A tryptophan on a helical stretch near the C-terminus was the landmark of this site on the target, an Inovirus Gp2 family protein from Rhodobacterales. The starting design was an 88-residue minibinder that met the site mainly through its first and third helices. All structures and all gains or losses in binding described here were computed, and none was checked by experiment.

Target sequence: MIQSALKHFYLRHPVPNPINITLTQKQVVDGQRIDDEISSANFRHFRNLLNSHLFGNAYKRHGRQLAMLVVRENGAWHRHHIHAIIEKPDHLTIEEFIALVLDCWTKTRFGYREHHFEQPTTQERKTGWLNYLLKKRSKDDLASSIDWANSTCFERR

Starting binder sequence: MSFESKLLRLERILEIIDEQAKMLREMVKKIQNEEAAKEFEKLQEKHKKIVEDFENVTEKTYDSVFKKMVELIKEYEALYKKYKHLLN

This is the structural model for those sequences.
Amino acid sequence: MIQSALKHFYLRHPVPNPINITLTQKQVVDGQRIDDEISSANFRHFRNLLNSHLFGNAYKRHGRQLAMLVVRENGAWHRHHIHAIIEKPDHLTIEEFIALVLDCWTKTRFGYREHHFEQPTTQERKTGWLNYLLKKRSKDDLASSIDWANSTCFERR
Amino acid sequence: MSFESKLLRLERILEIIDEQAKMLREMVKKIQNEEAAKEFEKLQEKHKKIVEDFENVTEKTYDSVFKKMVELIKEYEALYKKYKHLLN
């Protein structure tokens, strides 16, 4: 049910220039084990670094920011992978953007260096990733897997 | 994040909640199960209160309203998962 509602919402408010990204996280830092709340706070730090670099005062004063849909993968064995659709700004190449994303991510307390990315070039690939992202998490409680606070696609651009 | 951006986020999340409620209403009608109907009505009362809280939201109450909305999303999904096996 929630998967269908999210797909309908995303069709009305899609992430523009979408890049499909999987980010990985450290499991324990300074004796603190990662959980959903810590993961969300860590991603917020990443998001602030990225948007501050790109937009400066337009971000800090006026909230100009990249659109994102952010989904956590939870599991005892996994590194709490983050699966996201992130807007690429027009002025950067894919290579420049990924380098910036990784630079910002690895500056965060829990950001780990392993990652995967894809720039979808067709509507089929964009839809396929969205369906995969939402379907993969439906067994594990998709409503709890969405990072609602960091999914800026819920803020109109 | 500006207060205007916070209001927009809550409005967008309410779009998700409204879609869930519509789909659950259809399920509850189809399955004709008294327990599911009772549980849905309880969540509908929470939904009404959340809409009231949103209409009166301030900088101070934003985090509470946001949390309530996300919890309602989870509660609607749990209701669906509990009774979806009665759809055939």

At the outset, binder helix 3 laid Phe66, Val70 and Ile73 against that tryptophan, target Trp148. Binder helix 1 ran along the target's N-terminal helix and reached its C-terminal loop. Each step was compared with the parent sequence, meaning the best design up to that point.

## Step 1: Binder positions 20, 24 and 66

The combination p.Gln20Phe+p.Leu24Ala+p.Phe66Gln was predicted to be severely damaging. In binder helix 1, Gln20 had rested on target Met1 and Ile2, and Leu24 on target Met1. In helix 3, Phe66 had covered target Trp148 and Ala149. The mutant could not be placed reliably on the target, so its contacts were unknown. Lost nonpolar surface or crowding by the new ring could have been responsible, but no single mutation could be blamed.

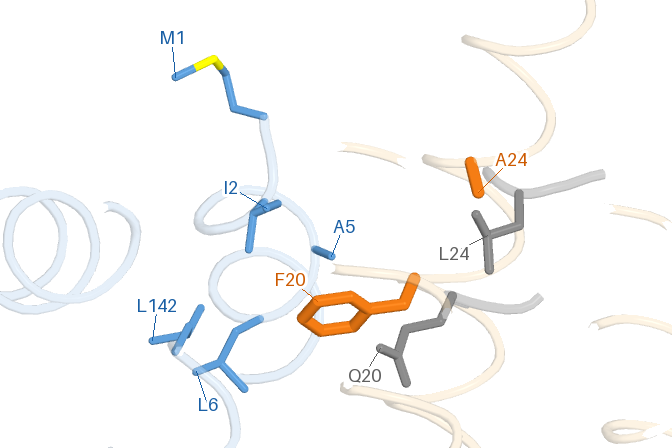
Binder p.Gln20Phe+p.Leu24Ala near target Met1, Ile2, Ala5, Leu6 and Leu142, with old side chains in gray, new ones in orange and target residues in blue. Each close-up shows one of several predicted models, with close polar atoms joined by dashes; only those that persist from model to model count as bonds in the text.

## Step 2: Binder position 24

On its own, p.Leu24Phe was predicted to be tolerated, with no clear gain. The ring lay against target Met1 just as the leucine had, suggesting that either large hydrophobic side chain could serve this flexible methionine. Leucine was kept.

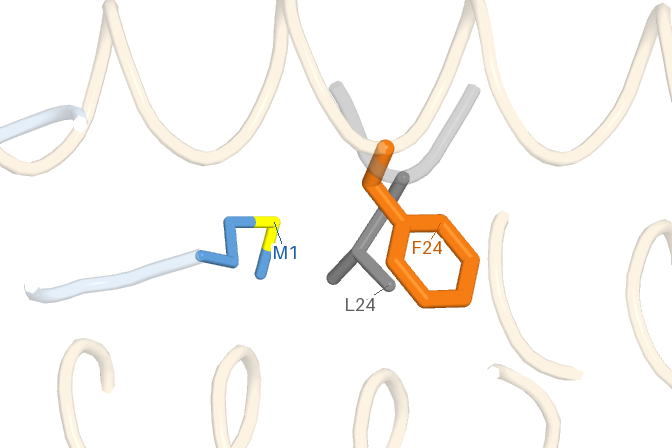
Binder p.Leu24Phe beside target Met1.

## Step 3: Binder positions 1, 73 and 77

The calculation strongly disfavored p.Met1Pro+p.Ile73Ala+p.Glu77Arg. The binder's terminal Met1 had only grazed target Glu155. In helix 3, however, Ile73 had touched both target Ile2 and Trp148, and Glu77 had hydrogen-bonded to the backbone of target Ile2. A carboxylate suits the exposed backbone amides at the start of a helix, whereas arginine does not, and alanine has little of isoleucine's reach. These remained possible explanations only, since the mutations came together and gave no trustworthy model of the complex.

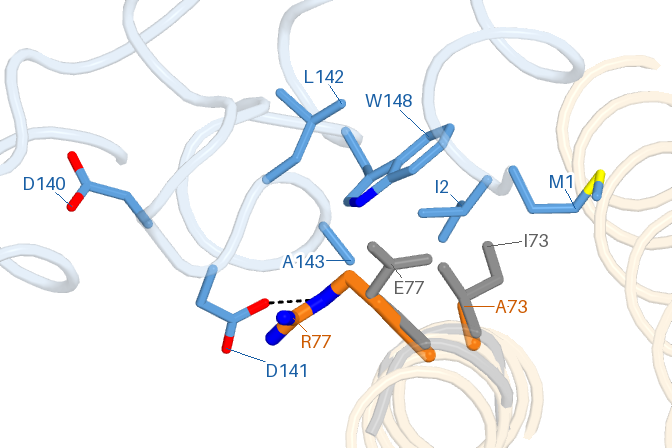
Binder p.Ile73Ala+p.Glu77Arg among target Met1, Ile2, Asp140, Asp141, Ala143 and Trp148.

## Step 4: Binder position 12

With p.Arg12Phe, the design became a better predicted binder. The helix 1 arginine had lain against target Phe9, His13 and Phe154. Phenylalanine kept Phe9 but otherwise faced target Trp148, Ser151, Thr152 and Cys153, probably benefiting from an uncharged, partly aromatic pocket.

Elsewhere, binder Ser2 and Ser5 gained hydrogen bonds to the backbone of target Gly63, and Ser5 also bonded to target Gln65. Binder Arg9 lost its salt bridge to target Glu155, and binder Glu19 its hydrogen bond to target His8. This design became the parent sequence.

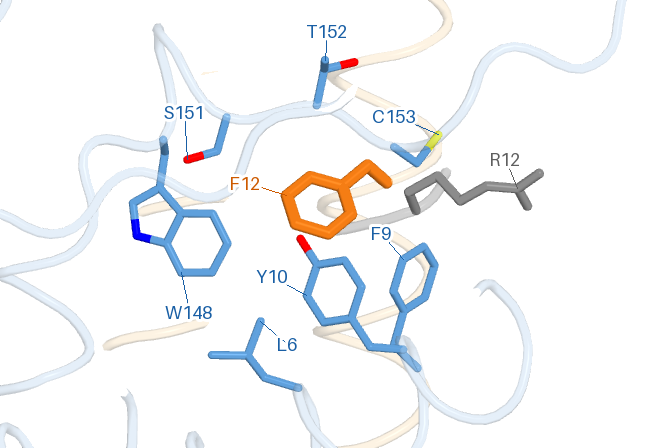
Binder p.Arg12Phe with target Leu6, Phe9, Tyr10, Trp148 and Ser151 to Cys153.

## Step 5: Binder position 12 again

Adding a hydroxyl through p.Phe12Tyr was predicted to destabilize the complex. Tyrosine left the Trp148 pocket for target His13, Phe154 and Arg156, while still touching Phe9, and hydrogen-bonded to the Arg156 backbone. The bonds from binder Ser2 and Ser5 disappeared, although binder Met1 and Arg9 picked up contacts with the target's C-terminal loop. The pocket seemed to accommodate a polar tip poorly, and phenylalanine stayed.

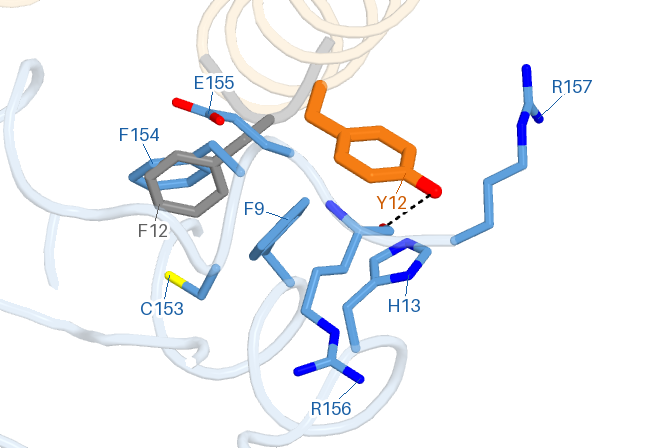
Binder p.Phe12Tyr with target Phe9, His13 and Cys153 to Arg157.

## Step 6: Binder position 9

The p.Arg9Leu mutant was a poorer predicted binder. Arg9, in binder helix 1, sat near the like charge of target Arg47 but donated hydrogen bonds to the backbone of target Ala149 and Ser151. Leucine could only rest against Ala149, and the bond from binder Ser2 to target Gly63 also went. Arginine's hydrogen bonds apparently outweighed any repulsion, and it was retained.

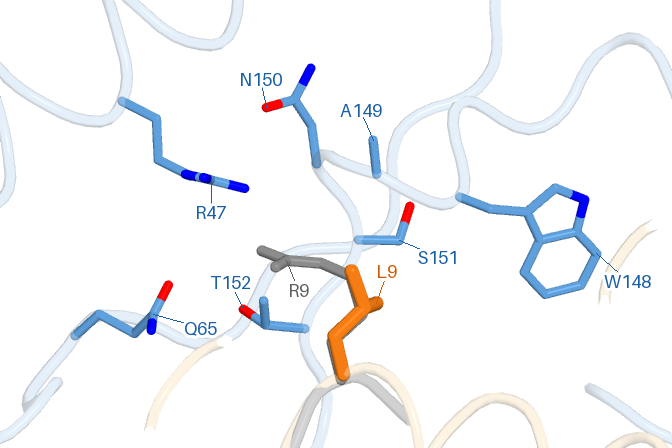
Binder p.Arg9Leu near target Arg47, Gln65 and Trp148 to Thr152.

## Step 7: Binder position 80

Removing a hydroxyl with p.Tyr80Phe left predicted binding essentially unchanged. Both rings, projecting from binder helix 3, leaned on target Met1, so the hydroxyl appeared to contribute little. The parent sequence kept its tyrosine.

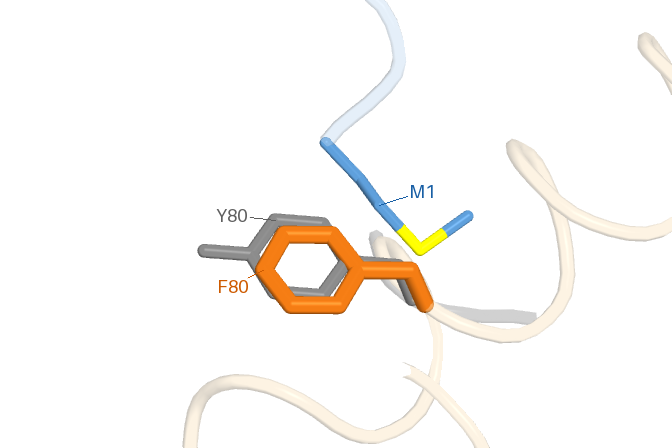
Binder p.Tyr80Phe beside target Met1.

## Step 8: Binder position 20

The mutation p.Gln20Met was predicted to be advantageous. Methionine touched the same target residues as glutamine, Met1 and Ile2, but presented a nonpolar thioether in place of an amide. That likely matched these hydrophobic partners better while preserving a slim, flexible shape. Binder Glu15 lost a hydrogen bond to target His13, and binder Glu77 a contact with target Met1. Met20 was carried forward.

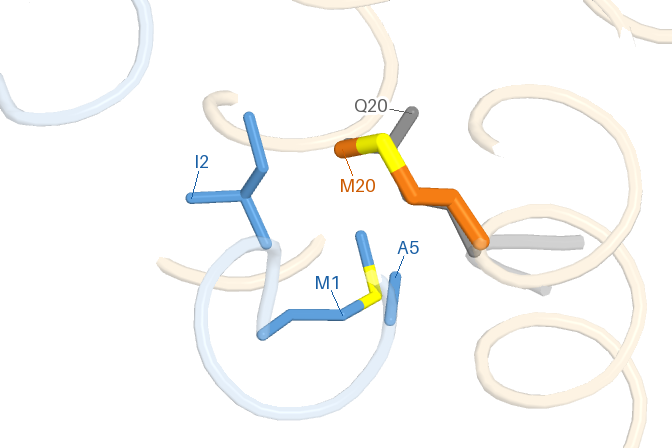
Binder p.Gln20Met against target Met1, Ile2 and Ala5.

## Step 9: Binder position 23

One helical turn along, p.Met23Lys was disfavored by the calculation. Methionine had spanned target Met1, Ser4 and Ala5, whereas lysine no longer reached Ala5. Binder Glu19 gained contact with target His8, but binder Glu15 lost its salt bridge to target Arg12. A charged tip was probably a poor match for this uncharged patch, and Met23 remained.

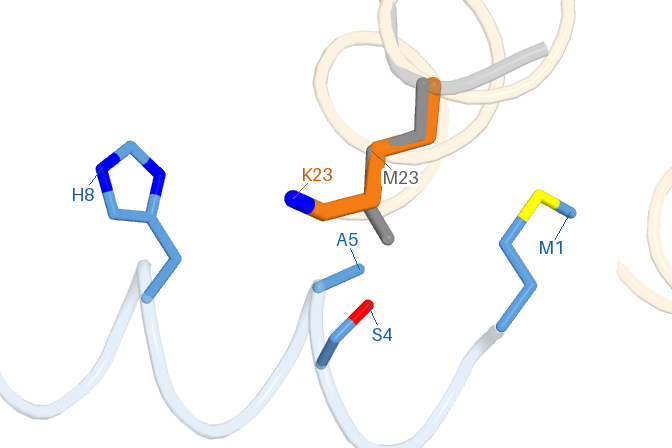
Binder p.Met23Lys with target Met1, Ser4, Ala5 and His8.

## Step 10: Binder position 2

In the binder's N-terminal loop, p.Ser2Thr was predicted to be neutral. Serine had touched target Arg61 and bonded to the Gly63 backbone. Threonine gave up that bond and contacted target His62 as well as Arg61, while binder Glu15 regained its bond to target His13. The exchange appeared even, and the parent sequence was unchanged.

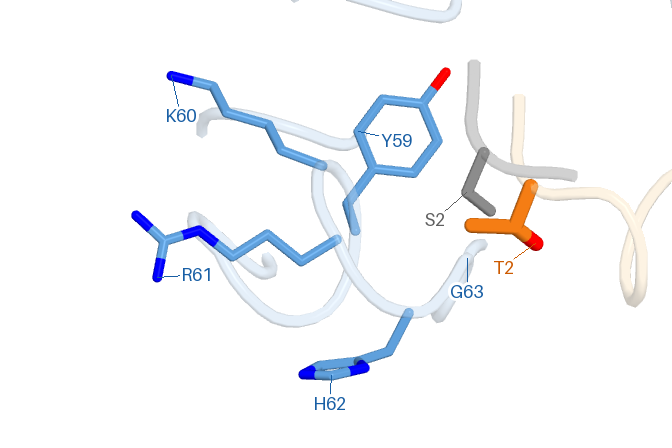
Binder p.Ser2Thr beside the target segment from Tyr59 to Gly63.

## Step 11: Binder positions 9, 12 and 15

Together, p.Arg9Glu+p.Phe12Leu+p.Glu15Asp gave a far poorer predicted binder. All lay in binder helix 1. Glu9 formed a salt bridge with target Arg47 but could not replace arginine's hydrogen bonds to the backbone. Leu12 touched target Phe9, Tyr10, Ser151 and Thr152 while missing Trp148 and Cys153. Asp15 paired with target Arg156 instead of target Arg12. Attractive charge pairs therefore did not guarantee improvement, although the cost of each mutation could not be separated. None was kept.

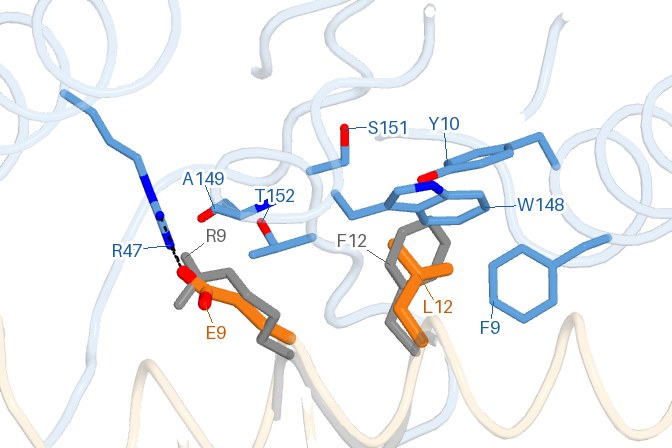
Binder p.Arg9Glu+p.Phe12Leu with target Phe9, Tyr10, Arg47, Trp148, Ala149, Ser151 and Thr152.

## Step 12: Binder position 9 again

The substitution p.Arg9Trp was predicted to destabilize the complex greatly. The indole bonded to the backbone of target Trp148 and lay against Trp148, Ser151, Thr152 and Cys153, but arginine's bonds to Ala149 and Ser151 were gone. Binder Phe12 lost touch with target Trp148 and Ser151, and binder Ser5 with target Gln65. The bulky ring seemed to compete with Phe12 for the same pocket, so Arg9 stayed.

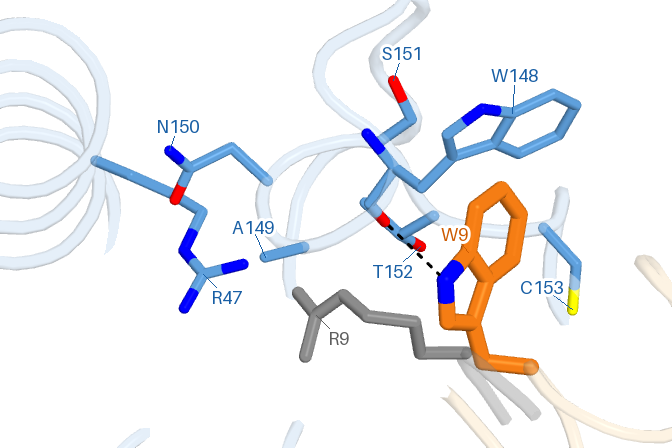
Binder p.Arg9Trp near target Arg47 and Trp148 to Cys153.

## Step 13: Binder position 74

The charge reversal p.Lys74Glu was predicted to be tolerated, without benefit. Lysine in binder helix 3 had leaned on target Ser144, which glutamate only brushed. Neither formed a salt bridge to the target, which may explain why charge mattered little. Lysine was retained.

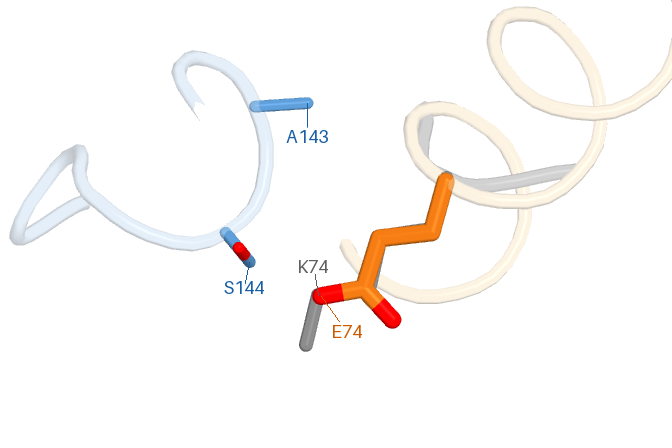
Binder p.Lys74Glu near target Ala143 and Ser144.

## Step 14: Binder positions 1, 2 and 19

The calculation favored p.Met1Glu+p.Ser2Thr+p.Glu19Tyr. At the binder's N-terminus, Glu1 made a salt bridge with target Arg47, which methionine had hardly reached. Thr2 traded target Arg61 and Gly63 for His62. In helix 1, Tyr19 gave up glutamate's salt bridge to target Arg12 and spread its ring over target Ser4, Ala5 and His8. Binder Phe12 lost contact with target Ser151, and binder Ile16 with target Trp148.

Because p.Ser2Thr alone had been neutral, the gain plausibly came from the new charge pair, the broader ring contact or both. All three mutations entered the parent sequence.

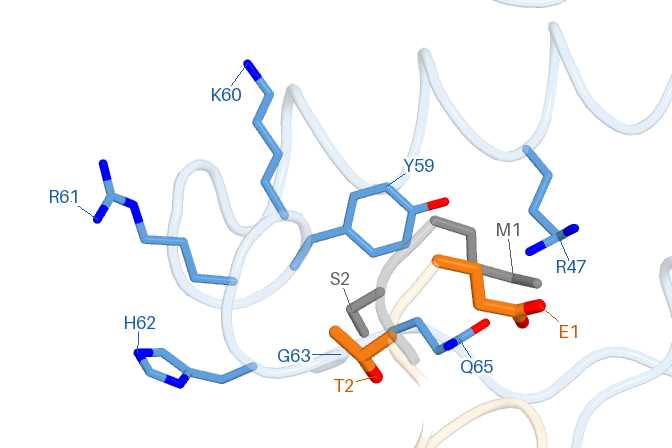
Binder p.Met1Glu+p.Ser2Thr with target Arg47, Tyr59 to Gly63 and Gln65.

## Step 15: Binder positions 1, 12 and 77

The set p.Glu1Arg+p.Phe12Ile+p.Glu77Leu was predicted to be highly damaging. Binder Glu1 had paired with target Arg47, Phe12 had nestled among target Leu6, Phe9, Tyr10, Trp148 and Cys153, and Glu77 had bonded to the backbone of target Ile2. The mutations introduced a like charge, removed a ring and removed a hydrogen-bond acceptor, respectively. No dependable binding arrangement emerged to distinguish these possible causes, and the parent sequence stood.

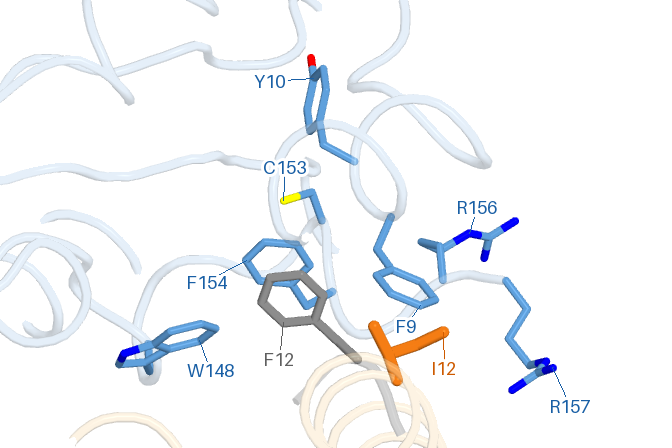
Binder p.Phe12Ile with target Phe9, Tyr10, Trp148, Cys153, Phe154 and Arg156.

## What the predictions favored

The best design came from step 14 and carried p.Met1Glu+p.Ser2Thr+p.Arg12Phe+p.Glu19Tyr+p.Gln20Met. It was a far better predicted binder than the starting design, with a confidently modelled interface.

Final binder sequence: ETFESKLLRLEFILEIIDYMAKMLREMVKKIQNEEAAKEFEKLQEKHKKIVEDFENVTEKTYDSVFKKMVELIKEYEALYKKYKHLLN

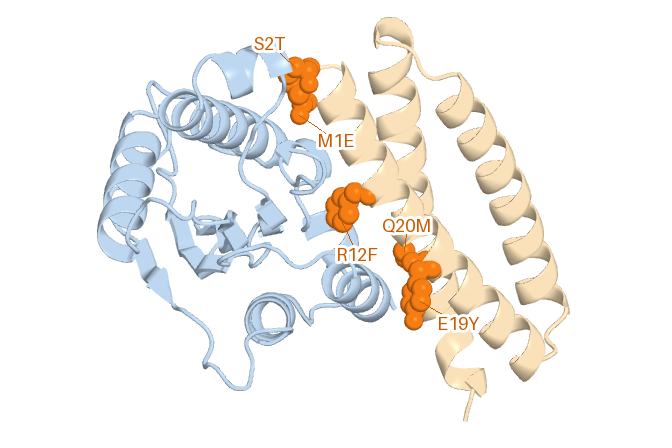
The whole final complex, with the target in pale blue, the binder in pale orange and the side chains that differ from the start as orange spheres.

The predictions favored nonpolar coverage of two target patches. Around target Phe9 and Trp148, binder position 12 did best as phenylalanine, supported by Ile13, Ile16, Phe66, Val70 and Ile73. Around target Met1 and Ile2, methionine was preferred at binder positions 20 and 23, while position 24 accepted leucine or phenylalanine and position 80 tyrosine or phenylalanine.

Among polar contacts, the calculations favored binder Arg9, with its hydrogen bonds to the target backbone. Binder Glu1 opposite target Arg47 and Tyr19 on the target's N-terminal helix were supported only as part of a combination. Binder Glu77 at the backbone of target Ile2 looked worth preserving, though it was never changed alone. Binder positions 2 and 74 tolerated the alternatives tried.

The predictions argued against tyrosine or arginine at binder position 12, leucine or tryptophan at position 9, and lysine at position 23. They also cautioned against pursuing new salt bridges while giving up aromatic packing and backbone hydrogen bonds.